Student: The target is a hemerythrin-like domain-containing protein from Betaproteobacteria, and the design is a 91-residue minibinder.

Target sequence: MKRTEALAGLSREHHGALVMAQRIAAGALSPADLGRRFDRELNPHFLAEERFLLPFLERAGAAALAERTRHEHDEMRRLAAAVEEGDADALASFGIALREHVRFEERELFVAVEALLKPESLRELGQCLTASS

Starting binder: MSEEEREEFRREVGDEPERLLAALIRVLREDQEAMEKRFDASPQDFGALFNLRWAYRRGDRAAYERAAREVARRFSPEKLEALIRFLRENQ

Structure prediction before any mutation:
Amino acid sequence: MKRTEALAGLSREHHGALVMAQRIAAGALSPADLGRRFDRELNPHFLAEERFLLPFLERAGAAALAERTRHEHDEMRRLAAAVEEGDADALASFGIALREHVRFEERELFVAVEALLKPESLRELGQCLTASS
Amino acid sequence: MSEEEREEFRREVGDEPERLLAALIRVLREDQEAMEKRFDASPQDFGALFNLRWAYRRGDRAAYERAAREVARRFSPEKLEALIRFLRENQ
């Protein structure tokens, strides 16, 4: 089943996030590099989802999925801050959390979006996500 | 909660809920409006089933029981039976 066009940009960003998680697991991403990538790539991705995607799911009655997404975004914000403060264990934890979060979004969150949003809502979402990128 | 506990919960519930919800995903992607009309259901009613699916897939018993109560609040027994029968036929 192919990813709907409205979500394709976010899914491409997920590929980059998985590469980042793999580099963390391999010891190939420094805390400073993580901080820069978080600020420039991951947090803007999270904010776009929170602003444009999650409200559609909440209106469609899938609040538990939206709540989990916000929780995981906040947990990764907390871990990124701990990495910046020198917590070496937080870096490894961030890599694990990022990989599992991407899996959750692709396998659960995006599946729900594709099933629950009408075509007009998906088109509107795609326009919002494209404009914010 | 350990992965062993999550797997035991899933074994206890069985795999039919996952199969039926996979069928639901397909039919909603095909024509949400037809499903809404067929079952006299709102988007929020179908959204509640996705909350149930998510609790099942992560093995969270407490969340599953809460989501199941919400589904029971939204669907009459007759409507839920009809939906289950339809999904079984569309696997």

How does the binder sit?

Tutor: All structures and outcomes here are computed, not measured, with each mutation's effect inferred from how a model rates the interface. The binder's second and third helices meet the target around V111 to K118. Its fourth helix lies against target R59 to R68 and also reaches E108, A112, A115 and L116.

Student: The first step mutates the binder with R29F, Q32E, Q44S and R57N. What do those residues touch?

Tutor: R29 and R57 form salt bridges with target E114 and E108, while Q32 and Q44 hydrogen-bond to the target's backbone. The calculation strongly disfavors the set, and no reliable pose emerges. Losing so many polar contacts may be responsible, but no single mutation can be blamed.

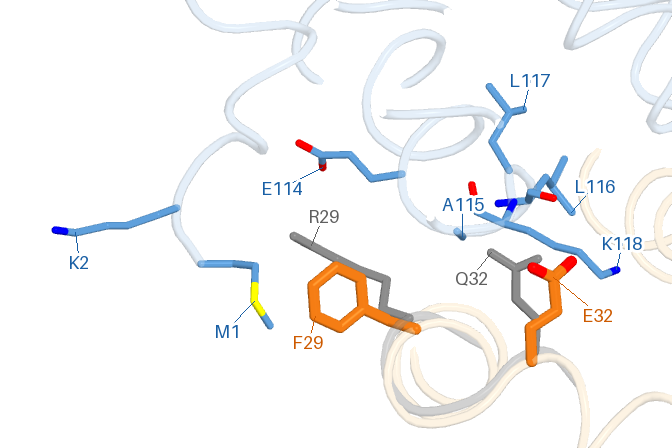
R29F and Q32E overlaid on the parent pose near target M1 and E114 to K118, with old side chains gray, new ones orange and target residues blue. These views use one predicted model apiece and draw its polar contacts as dashes; the discussion ignores those that don't recur across predictions.

Student: What about Q32I alone?

Tutor: Q32, in the third helix, hydrogen-bonds to the backbone of target A115, L117 and K118. Predicted binding is improved, so this becomes the parent sequence. Isoleucine rests against target L116 and K118, while binder R26 and E33 gain contacts with target M1 and K118. Here, added packing may outweigh the lost hydrogen bonds.

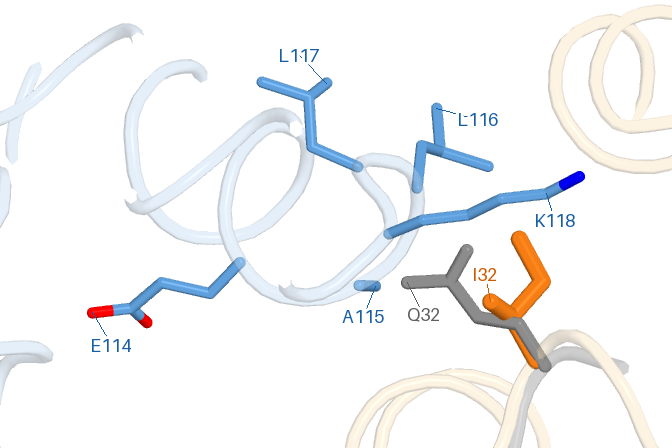
Q32I beside target E114 to K118.

Student: And R26K, E33L, A48P and F50L together?

Tutor: R26 and E33 make those new contacts, A48 grazes target G61, and F50 covers target A112, A115 and L116. The variant badly underperforms in silico and cannot be placed with confidence. Proline could disrupt the fourth helix, or leucine could underfill position 50.

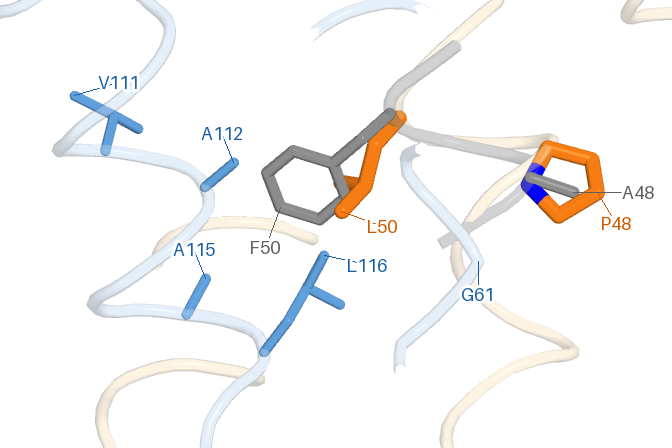
F50L and A48P overlaid on the parent pose near target G61, A112, A115 and L116.

Student: How do V27Q, E36M, F50W and W54E fare?

Tutor: V27 has no lasting target contact, E36 pairs with target K118, F50 covers the patch just described, and W54 lies against target L65, R68, F104 and E108. The result is far superior by the score, and all four enter the parent sequence.

W50 keeps phenylalanine's partners and adds target A62 and L65. E54 forms a salt bridge with target R68, despite sitting near the like-charged E108. M36 leans on target K118, and Q27 stays out of the interface. Fuller hydrophobic coverage and the new charge pair plausibly help, though the credit cannot be divided.

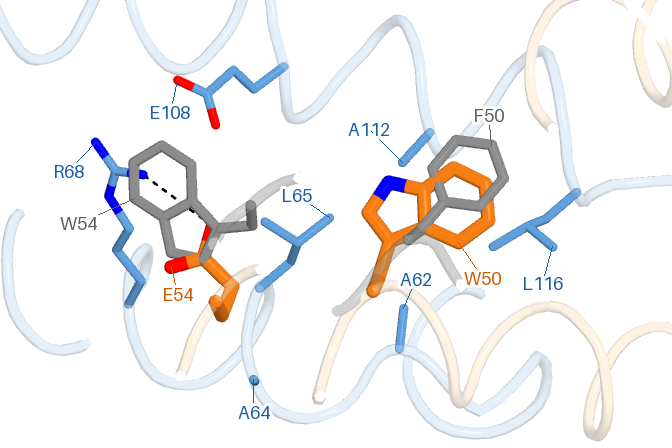
F50W and W54E among target A62, L65, R68, E108, A112 and L116.

Student: What happens with N51W?

Tutor: N51, in the fourth helix, hydrogen-bonds to the backbone of target G61, A63 and A64. The predicted effect is strongly negative, with no trustworthy pose. Tryptophan probably cannot reproduce the small amide's bonds or fit so close to the backbone.

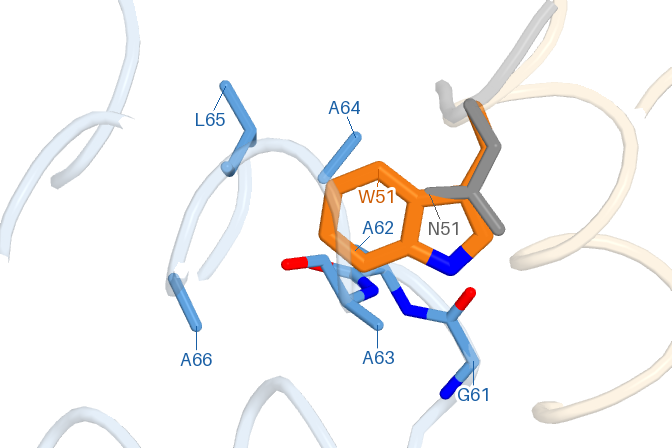
N51W overlaid on the parent pose beside target G61 to A66.

Student: And G47L, a turn earlier in that helix?

Tutor: G47 just brushes target A60, G61, A62 and L116. The mutation is disfavored by the calculation. Leucine contacts target G61, A62 and L116, but the binder shifts: I25 leaves target V111, L28 leaves target A115, and R29 loses its salt bridge with target E114. The added bulk seems to displace the binder.

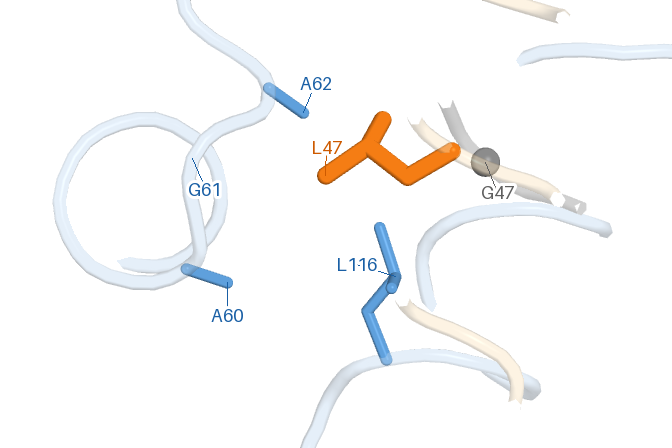
G47L near target A60, G61, A62 and L116, with the old binder overlaid on the new pose.

Student: What does the reversal I32Q do?

Tutor: In the current parent sequence, I32 touches target L116. Glutamine outperforms it in silico and is carried forward. It hydrogen-bonds to the backbone of target A115, L116 and L117, and binder P43 gains contact with target A60 and K118. Since isoleucine was favored earlier, the preference apparently depends on the surrounding mutations.

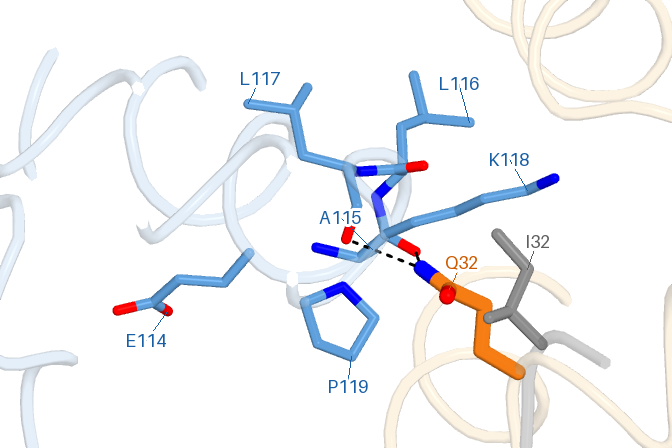
I32Q beside target E114 to P119.

Student: Next come L28V, Q32K, E54R and R57K.

Tutor: L28 touches target A115, Q32 makes those backbone bonds, E54 pairs with target R68, and R57 lies against that same arginine. Predicted binding is sharply reduced, and the placement is uncertain. R54 could repel target R68, although the other mutations may contribute.

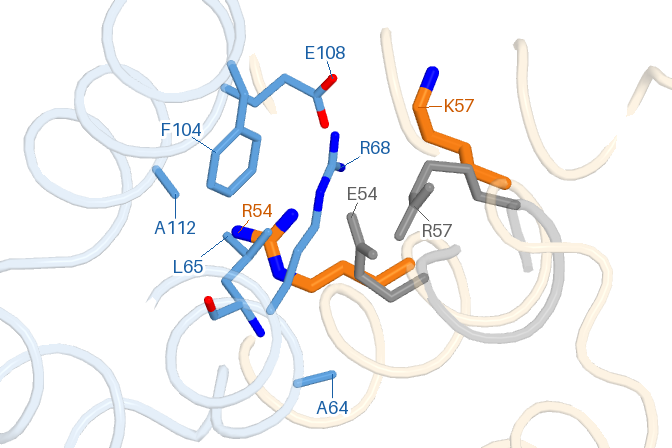
E54R and R57K overlaid on the parent pose near target L65, R68 and E108.

Student: How about G47Q?

Tutor: The glycine sits close to target A60 to A62 and L116. Glutamine is far inferior by the score and yields no dependable pose. Since both polar and hydrophobic replacements fare poorly, size is the likelier problem.

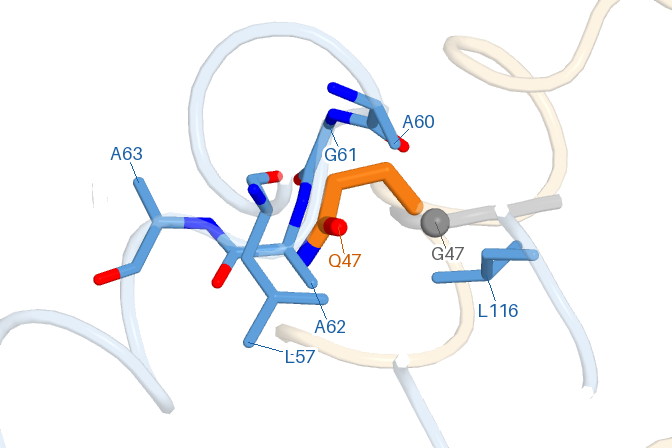
G47Q overlaid on the parent pose near target A60 to A63 and L116.

Student: What follows from R29D?

Tutor: R29, in the second helix, now rests on target M1. The calculation heavily disfavors aspartate. It only skims target M1, E114 and A115, and binder W50 loses target A62, although binder R57 gains a salt bridge with target E108. A short acid may lack reach and be unwelcome near target E114.

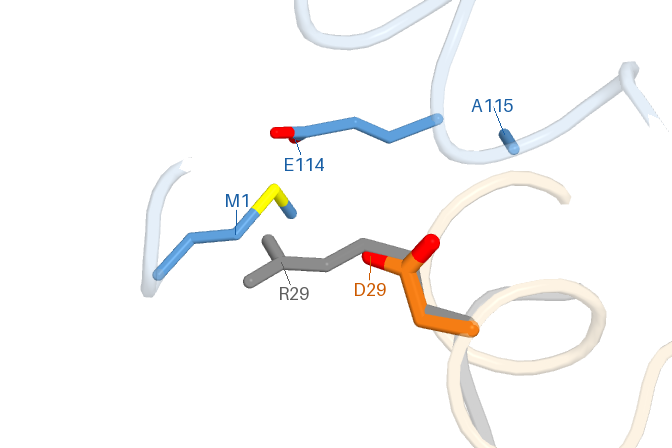
R29D near target M1, E114 and A115.

Student: And Q32L?

Tutor: Q32 bonds to the backbone of target A115 to L117. Leucine underperforms in silico. It touches target K118 but has no polar side-chain group to make those bonds. As with isoleucine, packing seems a poor substitute in this background.

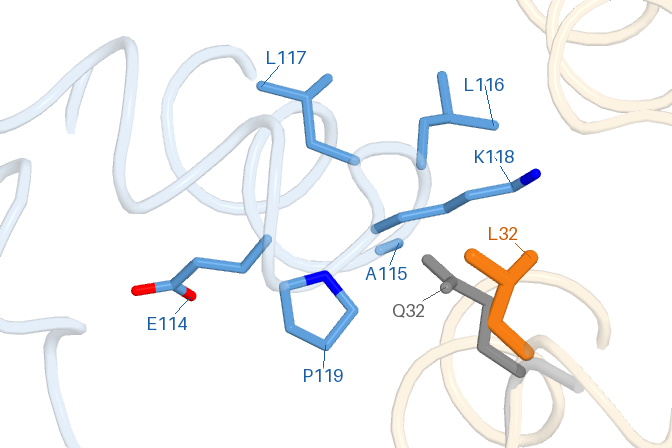
Q32L beside target E114 to P119.

Student: What about G47A?

Tutor: This adds a methyl group where glycine lightly meets target A60 to A62 and L116. The predicted effect is negative. Alanine contacts target G61, A62 and L116, but binder P43 loses target A60, and binder W50 and N51 lose their packing against target A62. Even a methyl appears to hold its neighbors away.

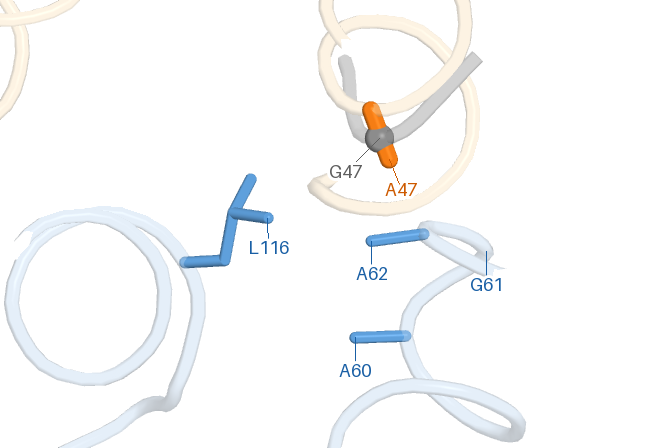
G47A near target A60, G61, A62 and L116.

Student: How does R57D fare?

Tutor: R57, in the fourth helix, lies against target R68 despite their matching charges. Predicted binding is greatly reduced. Aspartate ends up near target E108 rather than pairing with R68, and binder P43, W50 and N51 lose contacts with target A60 or A62. It may simply exchange one repulsion for another while giving up arginine's packing.

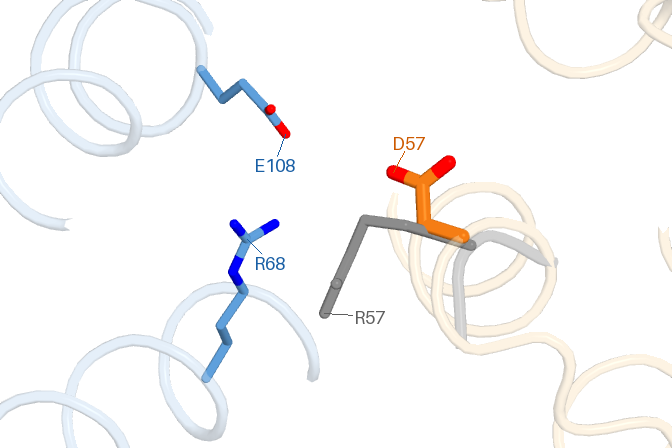
R57D with target R68 and E108.

Student: And E54K by itself?

Tutor: E54 touches target A64 and L65 and pairs with R68, close to E108. Lysine is far inferior by the score, with no convincing pose. This suggests that complementing target R68 matters more here than complementing target E108.

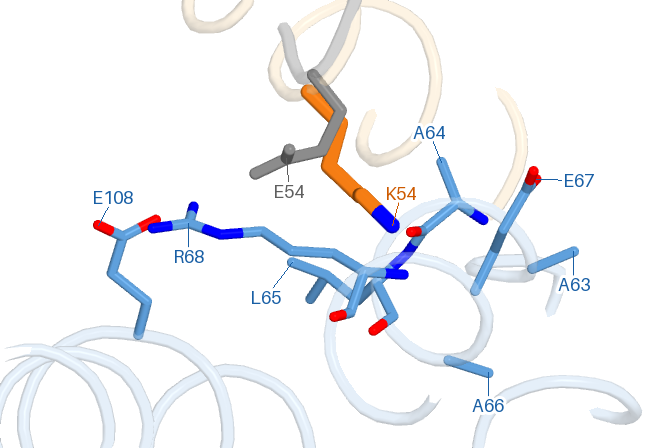
E54K overlaid on the parent pose near target A64, L65, R68 and E108.

Student: What does R29Y do?

Tutor: It replaces the arginine resting on target M1. Predicted binding is essentially unchanged, so the parent sequence keeps R29. Tyrosine touches target M1, V111, E114 and A115 and hydrogen-bonds to E114. The contacts do not explain why this brings no gain.

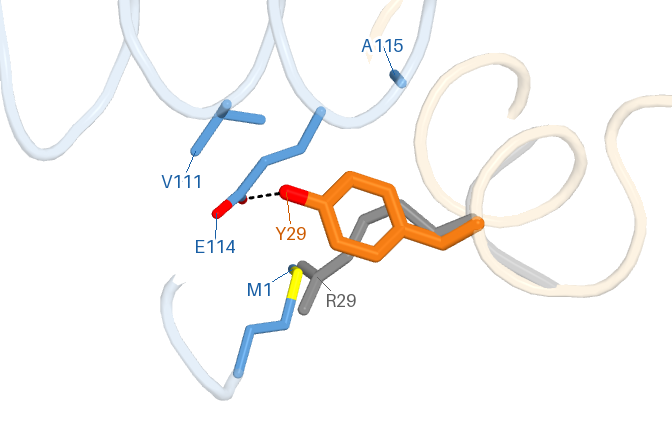
R29Y among target M1, V111, E114 and A115.

Student: What if R29Y comes with W50L, R53Y and R57E?

Tutor: R29 touches target M1, W50 covers the hydrophobic patch, R53 pairs with target E108, and R57 lies against target R68. The combination is strongly disfavored by the calculation and has no reliable placement. R29Y alone is neutral, so suspicion falls on the other mutations, which shrink the hydrophobic anchor, remove a salt bridge and put an acid near target E108.

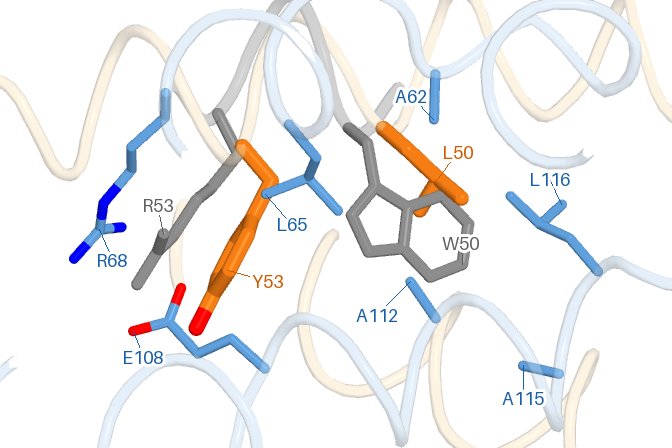
W50L and R53Y overlaid on the parent pose near target L65, R68, E108 and L116.

Student: Which design is best overall?

Tutor: The parent sequence from step seven, which carries V27Q, E36M, F50W and W54E and is far superior to the start by the score. Its interface is predicted with confidence.

Final binder: MSEEEREEFRREVGDEPERLLAALIRQLREDQEAMMKRFDASPQDFGALWNLREAYRRGDRAAYERAAREVARRFSPEKLEALIRFLRENQ

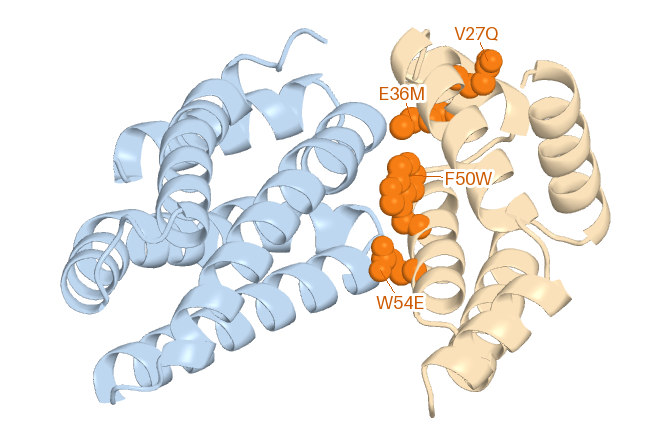
The final complex, with the target pale blue, the binder pale orange and side chains that differ from the start as orange spheres.

Student: So what does this target want from a binder?

Tutor: The predictions favor a large aromatic at binder position 50, spanning target A62, L65, A112, A115 and L116, and an acid at 54 facing target R68, though these arrived together. They favor amides at 32 and 51 to bond with the target's backbone, with the choice at 32 depending on context. Position 47 does best as glycine, and 29 accepts a long arginine or tyrosine. The best design also keeps arginines at 53 and 57 by target E108 and R68, and hydrophobic I25, L28 and M36 against target V111, A115 and K118.

The calculation argues against added bulk at 47 or 51, positive charge at 54, and aspartate at 29 or 57.